# Interface mutations in a minibinder against a LexA repressor DNA-binding domain-containing protein

Target sequence, from Sphingomonadales (possibly a single domain of the protein): MSVSATSRQLDALRFIQGYQEVHGSSPTLTQISEGLDLRSRGGVHRLVTGLEERSLIRRAAAPARSIEICEAVALPRAPDGAPLFSVTPKGISP

Starting minibinder, 86 residues: SYEKLSEKEKRRFRRERRRIARELLRAIREGKSLKEIKRVLRRGIRRLKRNGLPVAESYEKSLKELEKYDSKKYPGEVVLWIPFAV

The site centered on target strand F85–V87, which paired with binder strand L80–I82. Nearby, a target loop bearing P79 and D80 met binder Y2, F13 and R17, while a helical patch of target F15, G18, Y19 and V22 received binder F84.

All structures and effects described here were computed predictions for the interface, not measurements. Each design was compared with its parent, the best design up to that point. Mutated positions are always the binder's.

## Design 1

Mutating R to L at position 17 and I to L at position 82 had a negative predicted effect. Binder R17 had formed a salt bridge with target D80, and binder I82 had rested against target F85 and V87. No reliable bound structure emerged, but leucine cannot supply the charge at 17, and its different branching may have fitted less well at 82.

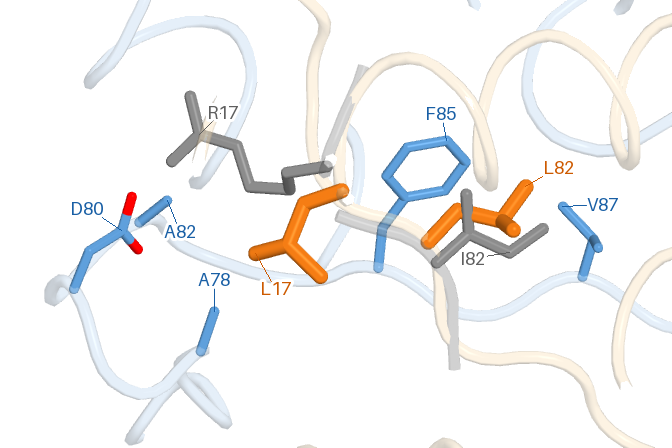
I to L at position 82 and R to L at position 17, with old side chains gray, new ones orange, and target residues including D80, F85 and V87 blue. Only one of the repeated predictions is pictured each time, with dashes for its possible hydrogen bonds; the text goes by what most predictions agree on, which may be fewer bonds.

## Design 2

With F to L at position 13, A to P at position 56 and L to R at position 80, predicted affinity fell sharply. Binder F13 had lain against target P79 and D80, and binder L80 against target P89. The new contacts were uncertain. Both nonpolar contacts may have suffered, and proline may have distorted the binder loop at 56, which had only grazed target A78 and P79.

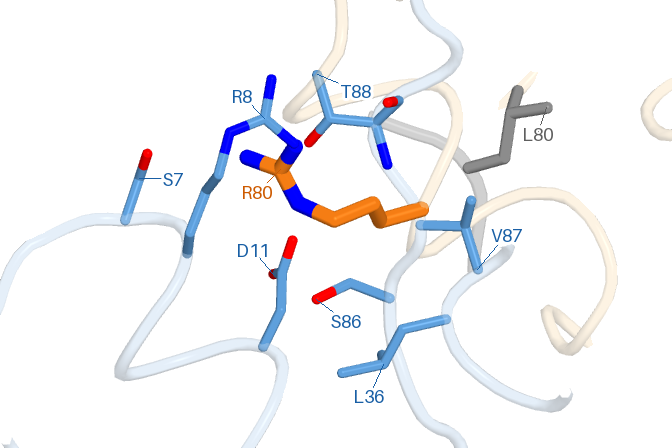
L to R at position 80, overlaid on the parent's pose near target S86, V87 and T88.

## Design 3

The predicted effect of V to A at position 55 and F to R at position 84 was strongly negative. Binder V55 had only brushed target P79, whereas binder F84 had nestled among target F15, G18, Y19, V22, P83 and F85. Charged arginine probably suited this largely hydrophobic pocket poorly, although the complex could not be modelled reliably.

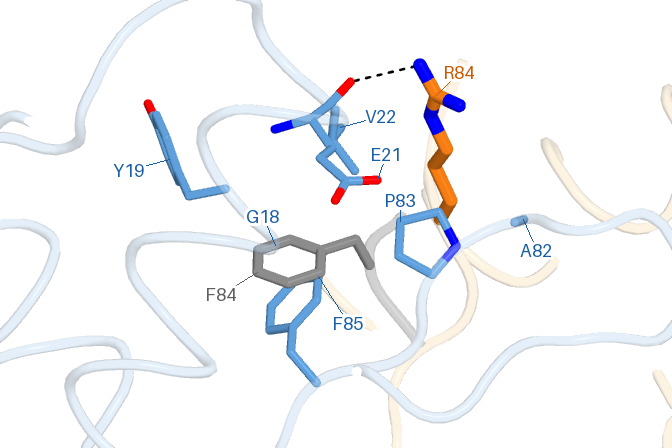
F to R at position 84, with target G18, Y19, V22 and F85.

## Design 4

Combining F to V at position 13, K to R at position 35 and V to M at position 86 made predicted affinity fall steeply. Binder K35 had made no lasting contact, while binder V86 had touched target V22. Valine at 13 offered less surface to cover target P79, but without a dependable structure the cause remained open.

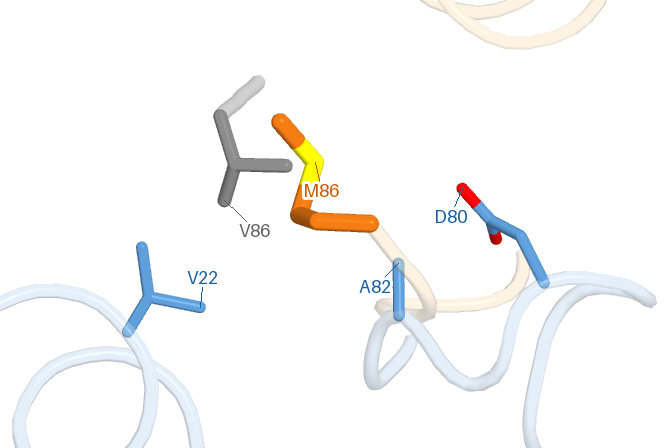
V to M at position 86, overlaid on the parent's pose with target V22, D80 and A82.

## Design 5

After mutation of Y to F at position 2 and S to N at position 62, predicted affinity rose greatly. Binder F2 lay against target P79 and D80, as the tyrosine had, but without its hydroxyl. Position 62, in the third helix, made no stable target contact before or after. The contacts therefore did not explain the gain or assign it to either mutation. Both were carried forward in the new parent.

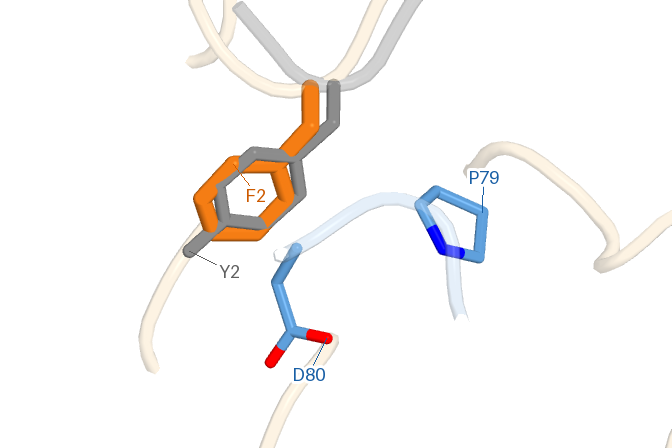
Y to F at position 2, beside target P79 and D80.

## Design 6

Changing F to I at position 13 and S to D at position 33 had a large negative predicted effect. The binder could not be placed with confidence. Isoleucine removed the ring that had covered target P79 and D80, plausibly weakening that contact. Aspartate added a charge where binder S33 had only skimmed target I92, S93 and P94.

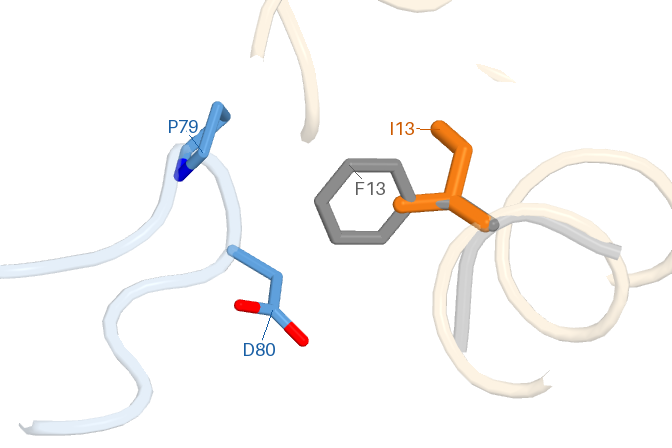
F to I at position 13, superimposed on the parent's pose beside target P79 and D80.

## Design 7

For R to F at position 17 with I to P at position 28, predicted affinity fell markedly. Binder F17 touched target A78 in place of the salt bridge to target D80. Binder P28 kept target P89 but lost target D37, and proline may have strained the first helix. Binder R29 gained a salt bridge to target D37, but binder I82 and V86 lost target V87 and V22, respectively.

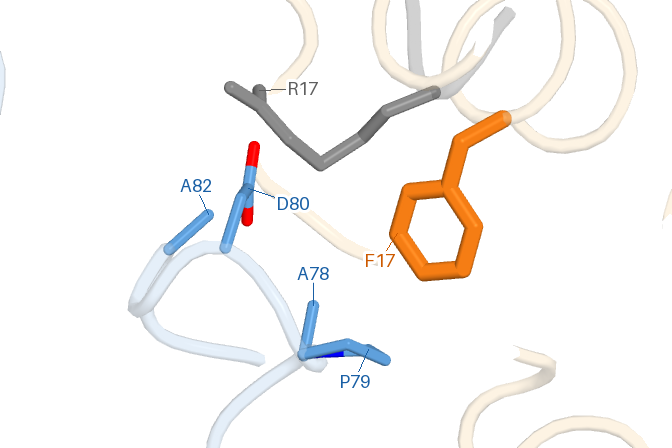
R to F at position 17, with target A78, P79, D80 and A82.

## Design 8

Together, F to I at position 13 and W to L at position 81 gave a strongly negative predicted effect. Binder I13 no longer held target P79 and D80, and the smaller binder L81 lost target R14 and F85. Binder F2 and P54 also left target P79, although binder E57 reached it. The two aromatic side chains may have helped to seat the wider interface.

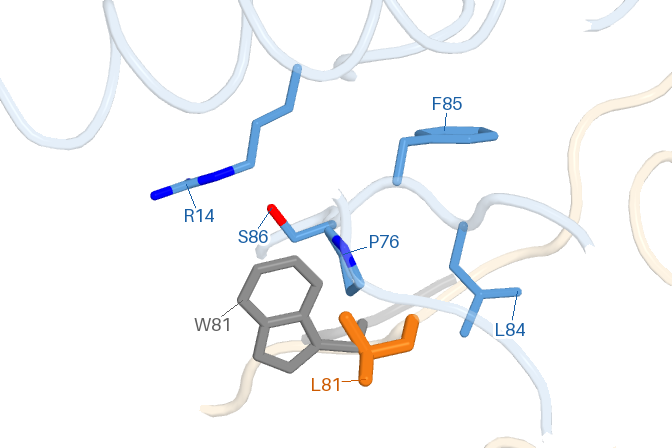
W to L at position 81, among target R14, P76, L84, F85 and S86.

## Design 9

This design carried F to S at position 2, L to I at position 25 and P to V at position 83, and predicted affinity fell substantially. The original residues had met target P79 and D80, F85, and L84, respectively. No trustworthy pose was obtained, leaving a lost ring, altered helix packing and a looser loop as possible causes.

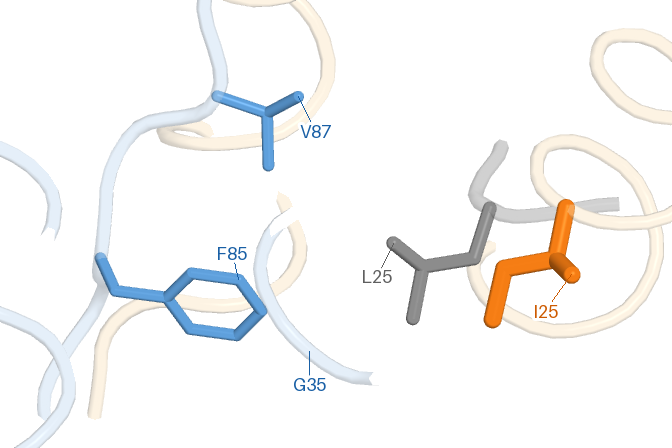
L to I at position 25, overlaid on the parent's pose near target G35, F85 and V87.

## Design 10

The predicted effect of R to Y at position 17, I to K at position 28 and S to W at position 58 was large and negative. Tyrosine could not preserve the salt bridge to target D80. Lysine put a charge where binder I28 had met target D37 and P89, and tryptophan added bulk near target L84. Their actual contacts remained unresolved.

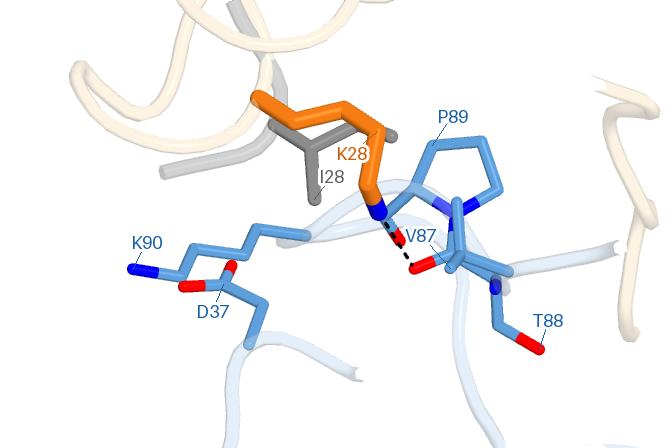
I to K at position 28, with target D37, V87 and P89.

## Design 11

With E to T at position 77, L to I at position 80 and W to Y at position 81, predicted affinity fell sharply. Binder I80 kept the backbone hydrogen bond to target V87, but binder T77 scarcely reached target T88. Binder Y81 retained target P76 and S86 while losing target R14, L84 and F85, suggesting that a single ring could not span the surface tryptophan had covered.

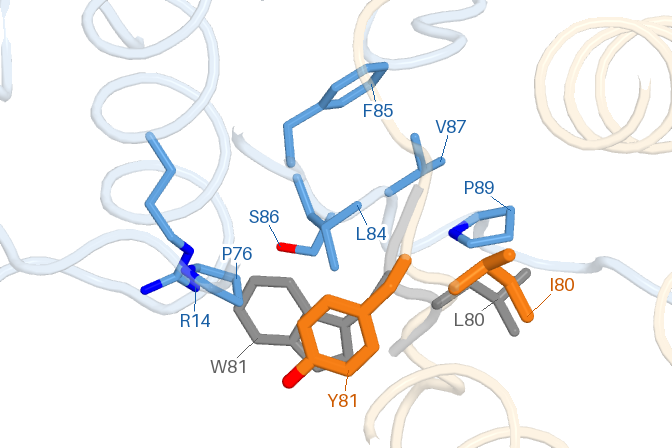
W to Y at position 81 and L to I at position 80, with target R14, P76, F85 and V87.

## Design 12

Mutating F to A at position 2, V to I at position 78 and F to M at position 84 had a strongly negative predicted effect. Binder M84 preserved the pocket contacts, and position 78 shifted from target I92 to P89. Binder A2 kept target D80, but both it and binder F13 lost target P79. Uncovering that proline may have contributed.

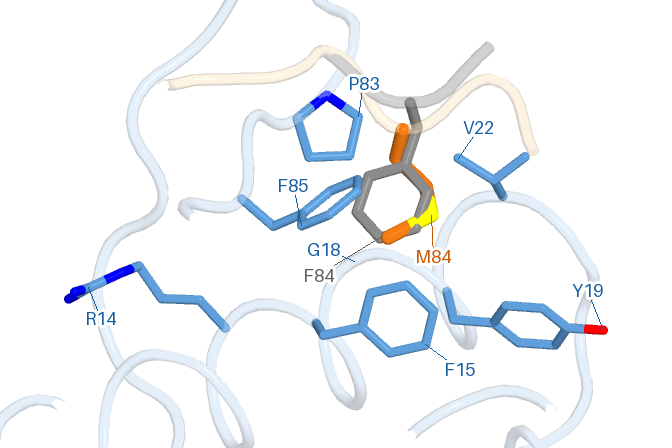
F to M at position 84, among target F15, G18, Y19, V22, P83 and F85.

## Design 13

After R to N at position 17, V to Y at position 78 and V to L at position 86, predicted affinity fell. The short, neutral binder N17 lost target D80 and A82, a likely cost. Binder Y78 met target P89 instead of I92, and binder L86, despite its size, only grazed target V22.

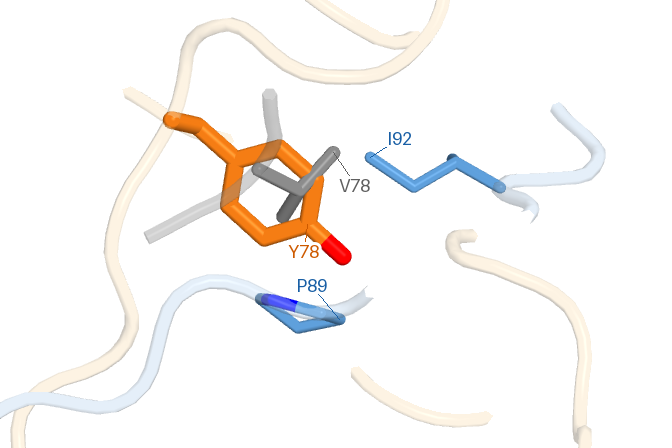
V to Y at position 78, with target P89 and I92.

## Design 14

The combination of L to W at position 34, V to S at position 78 and P to I at position 83 had a large negative predicted effect. Binder L34 and V78 had both contacted target I92, and binder P83 had met target L84. The new arrangement was uncertain, but a bulky ring and a small polar residue may have spoiled the packing around target I92.

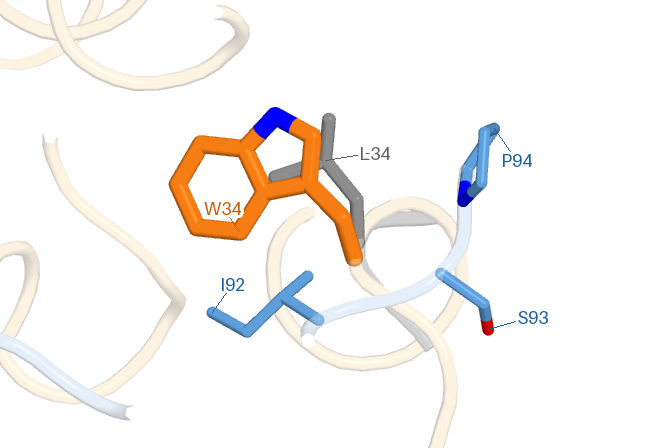
L to W at position 34, superimposed on the parent's pose beside target I92, S93 and P94.

## Design 15

With F to Y at position 13, L to H at position 25 and A to L at position 56, predicted affinity rose. Binder Y13 kept a ring against target P79 and D80, and binder H25 still met target F85. Binder L56 rested on target A78 and L84, where alanine had hardly reached the target.

Elsewhere, binder V86 gained target H23, binder W81 lost target L84, and binder F84 lost its backbone hydrogen bond to target P83. The added hydrophobic packing may have helped, although no mutation was tested alone. All three passed into the new parent.

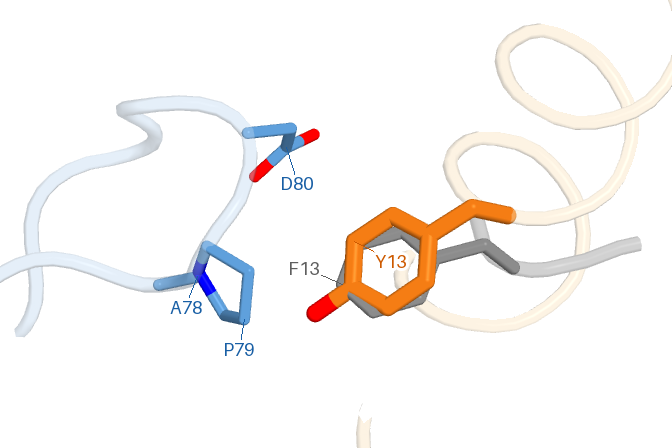
F to Y at position 13, with target A78, P79 and D80.

## Design 16

The predicted effect of L to P at position 56, L to K at position 80 and I to M at position 82 was strongly negative. No convincing complex was found. Proline may have undone the packing on target A78 and L84, while flexible lysine and methionine may have supported the pairing with target F85–V87 less well.

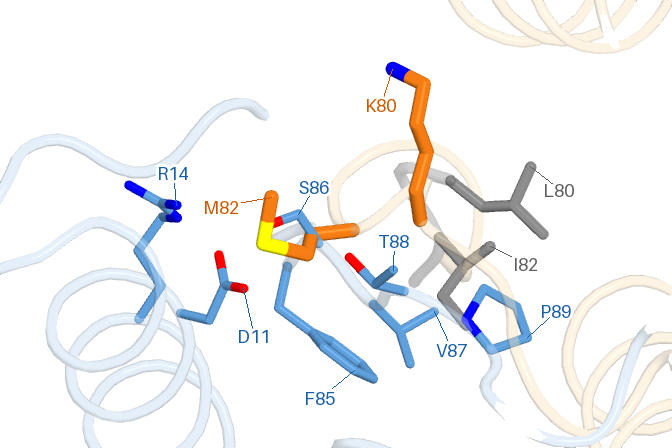
L to K at position 80 and I to M at position 82, overlaid on the parent's pose with target F85, V87 and P89.

## Final design and target preferences

Design 15 was the best overall, with predicted affinity far above that of the start. It carried binder F2 and N62 from design 5, plus Y13, H25 and L56.

Final sequence: SFEKLSEKEKRRYRRERRRIARELHRAIREGKSLKEIKRVLRRGIRRLKRNGLPVLESYEKNLKELEKYDSKKYPGEVVLWIPFAV

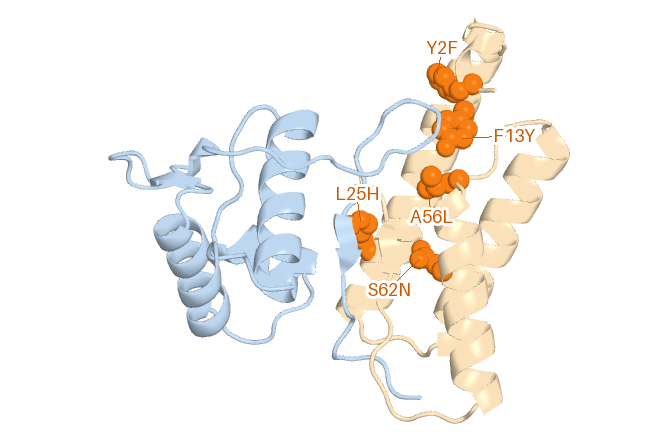
The final complex, with the target pale blue, the binder pale orange and side chains that differ from the start as orange spheres.

Because mutations always came in groups, preferences at individual positions were inferred. The predictions favored a hydrophobic binder strand of L80, W81 and I82 paired with target F85–V87, followed by binder P83, F84 and V86, the last two against the target helix. At target P79 and D80, they favored aromatic rings at binder positions 2 and 13 and a salt-bridging arginine at 17. The best design also placed aliphatic binder L56 on target A78 and L84, and binder L34 on target I92.

The predictions disfavored designs that removed those rings or that arginine, shrank binder W81, put a positive charge at binder position 80 or 84, or introduced proline at 28 or 56.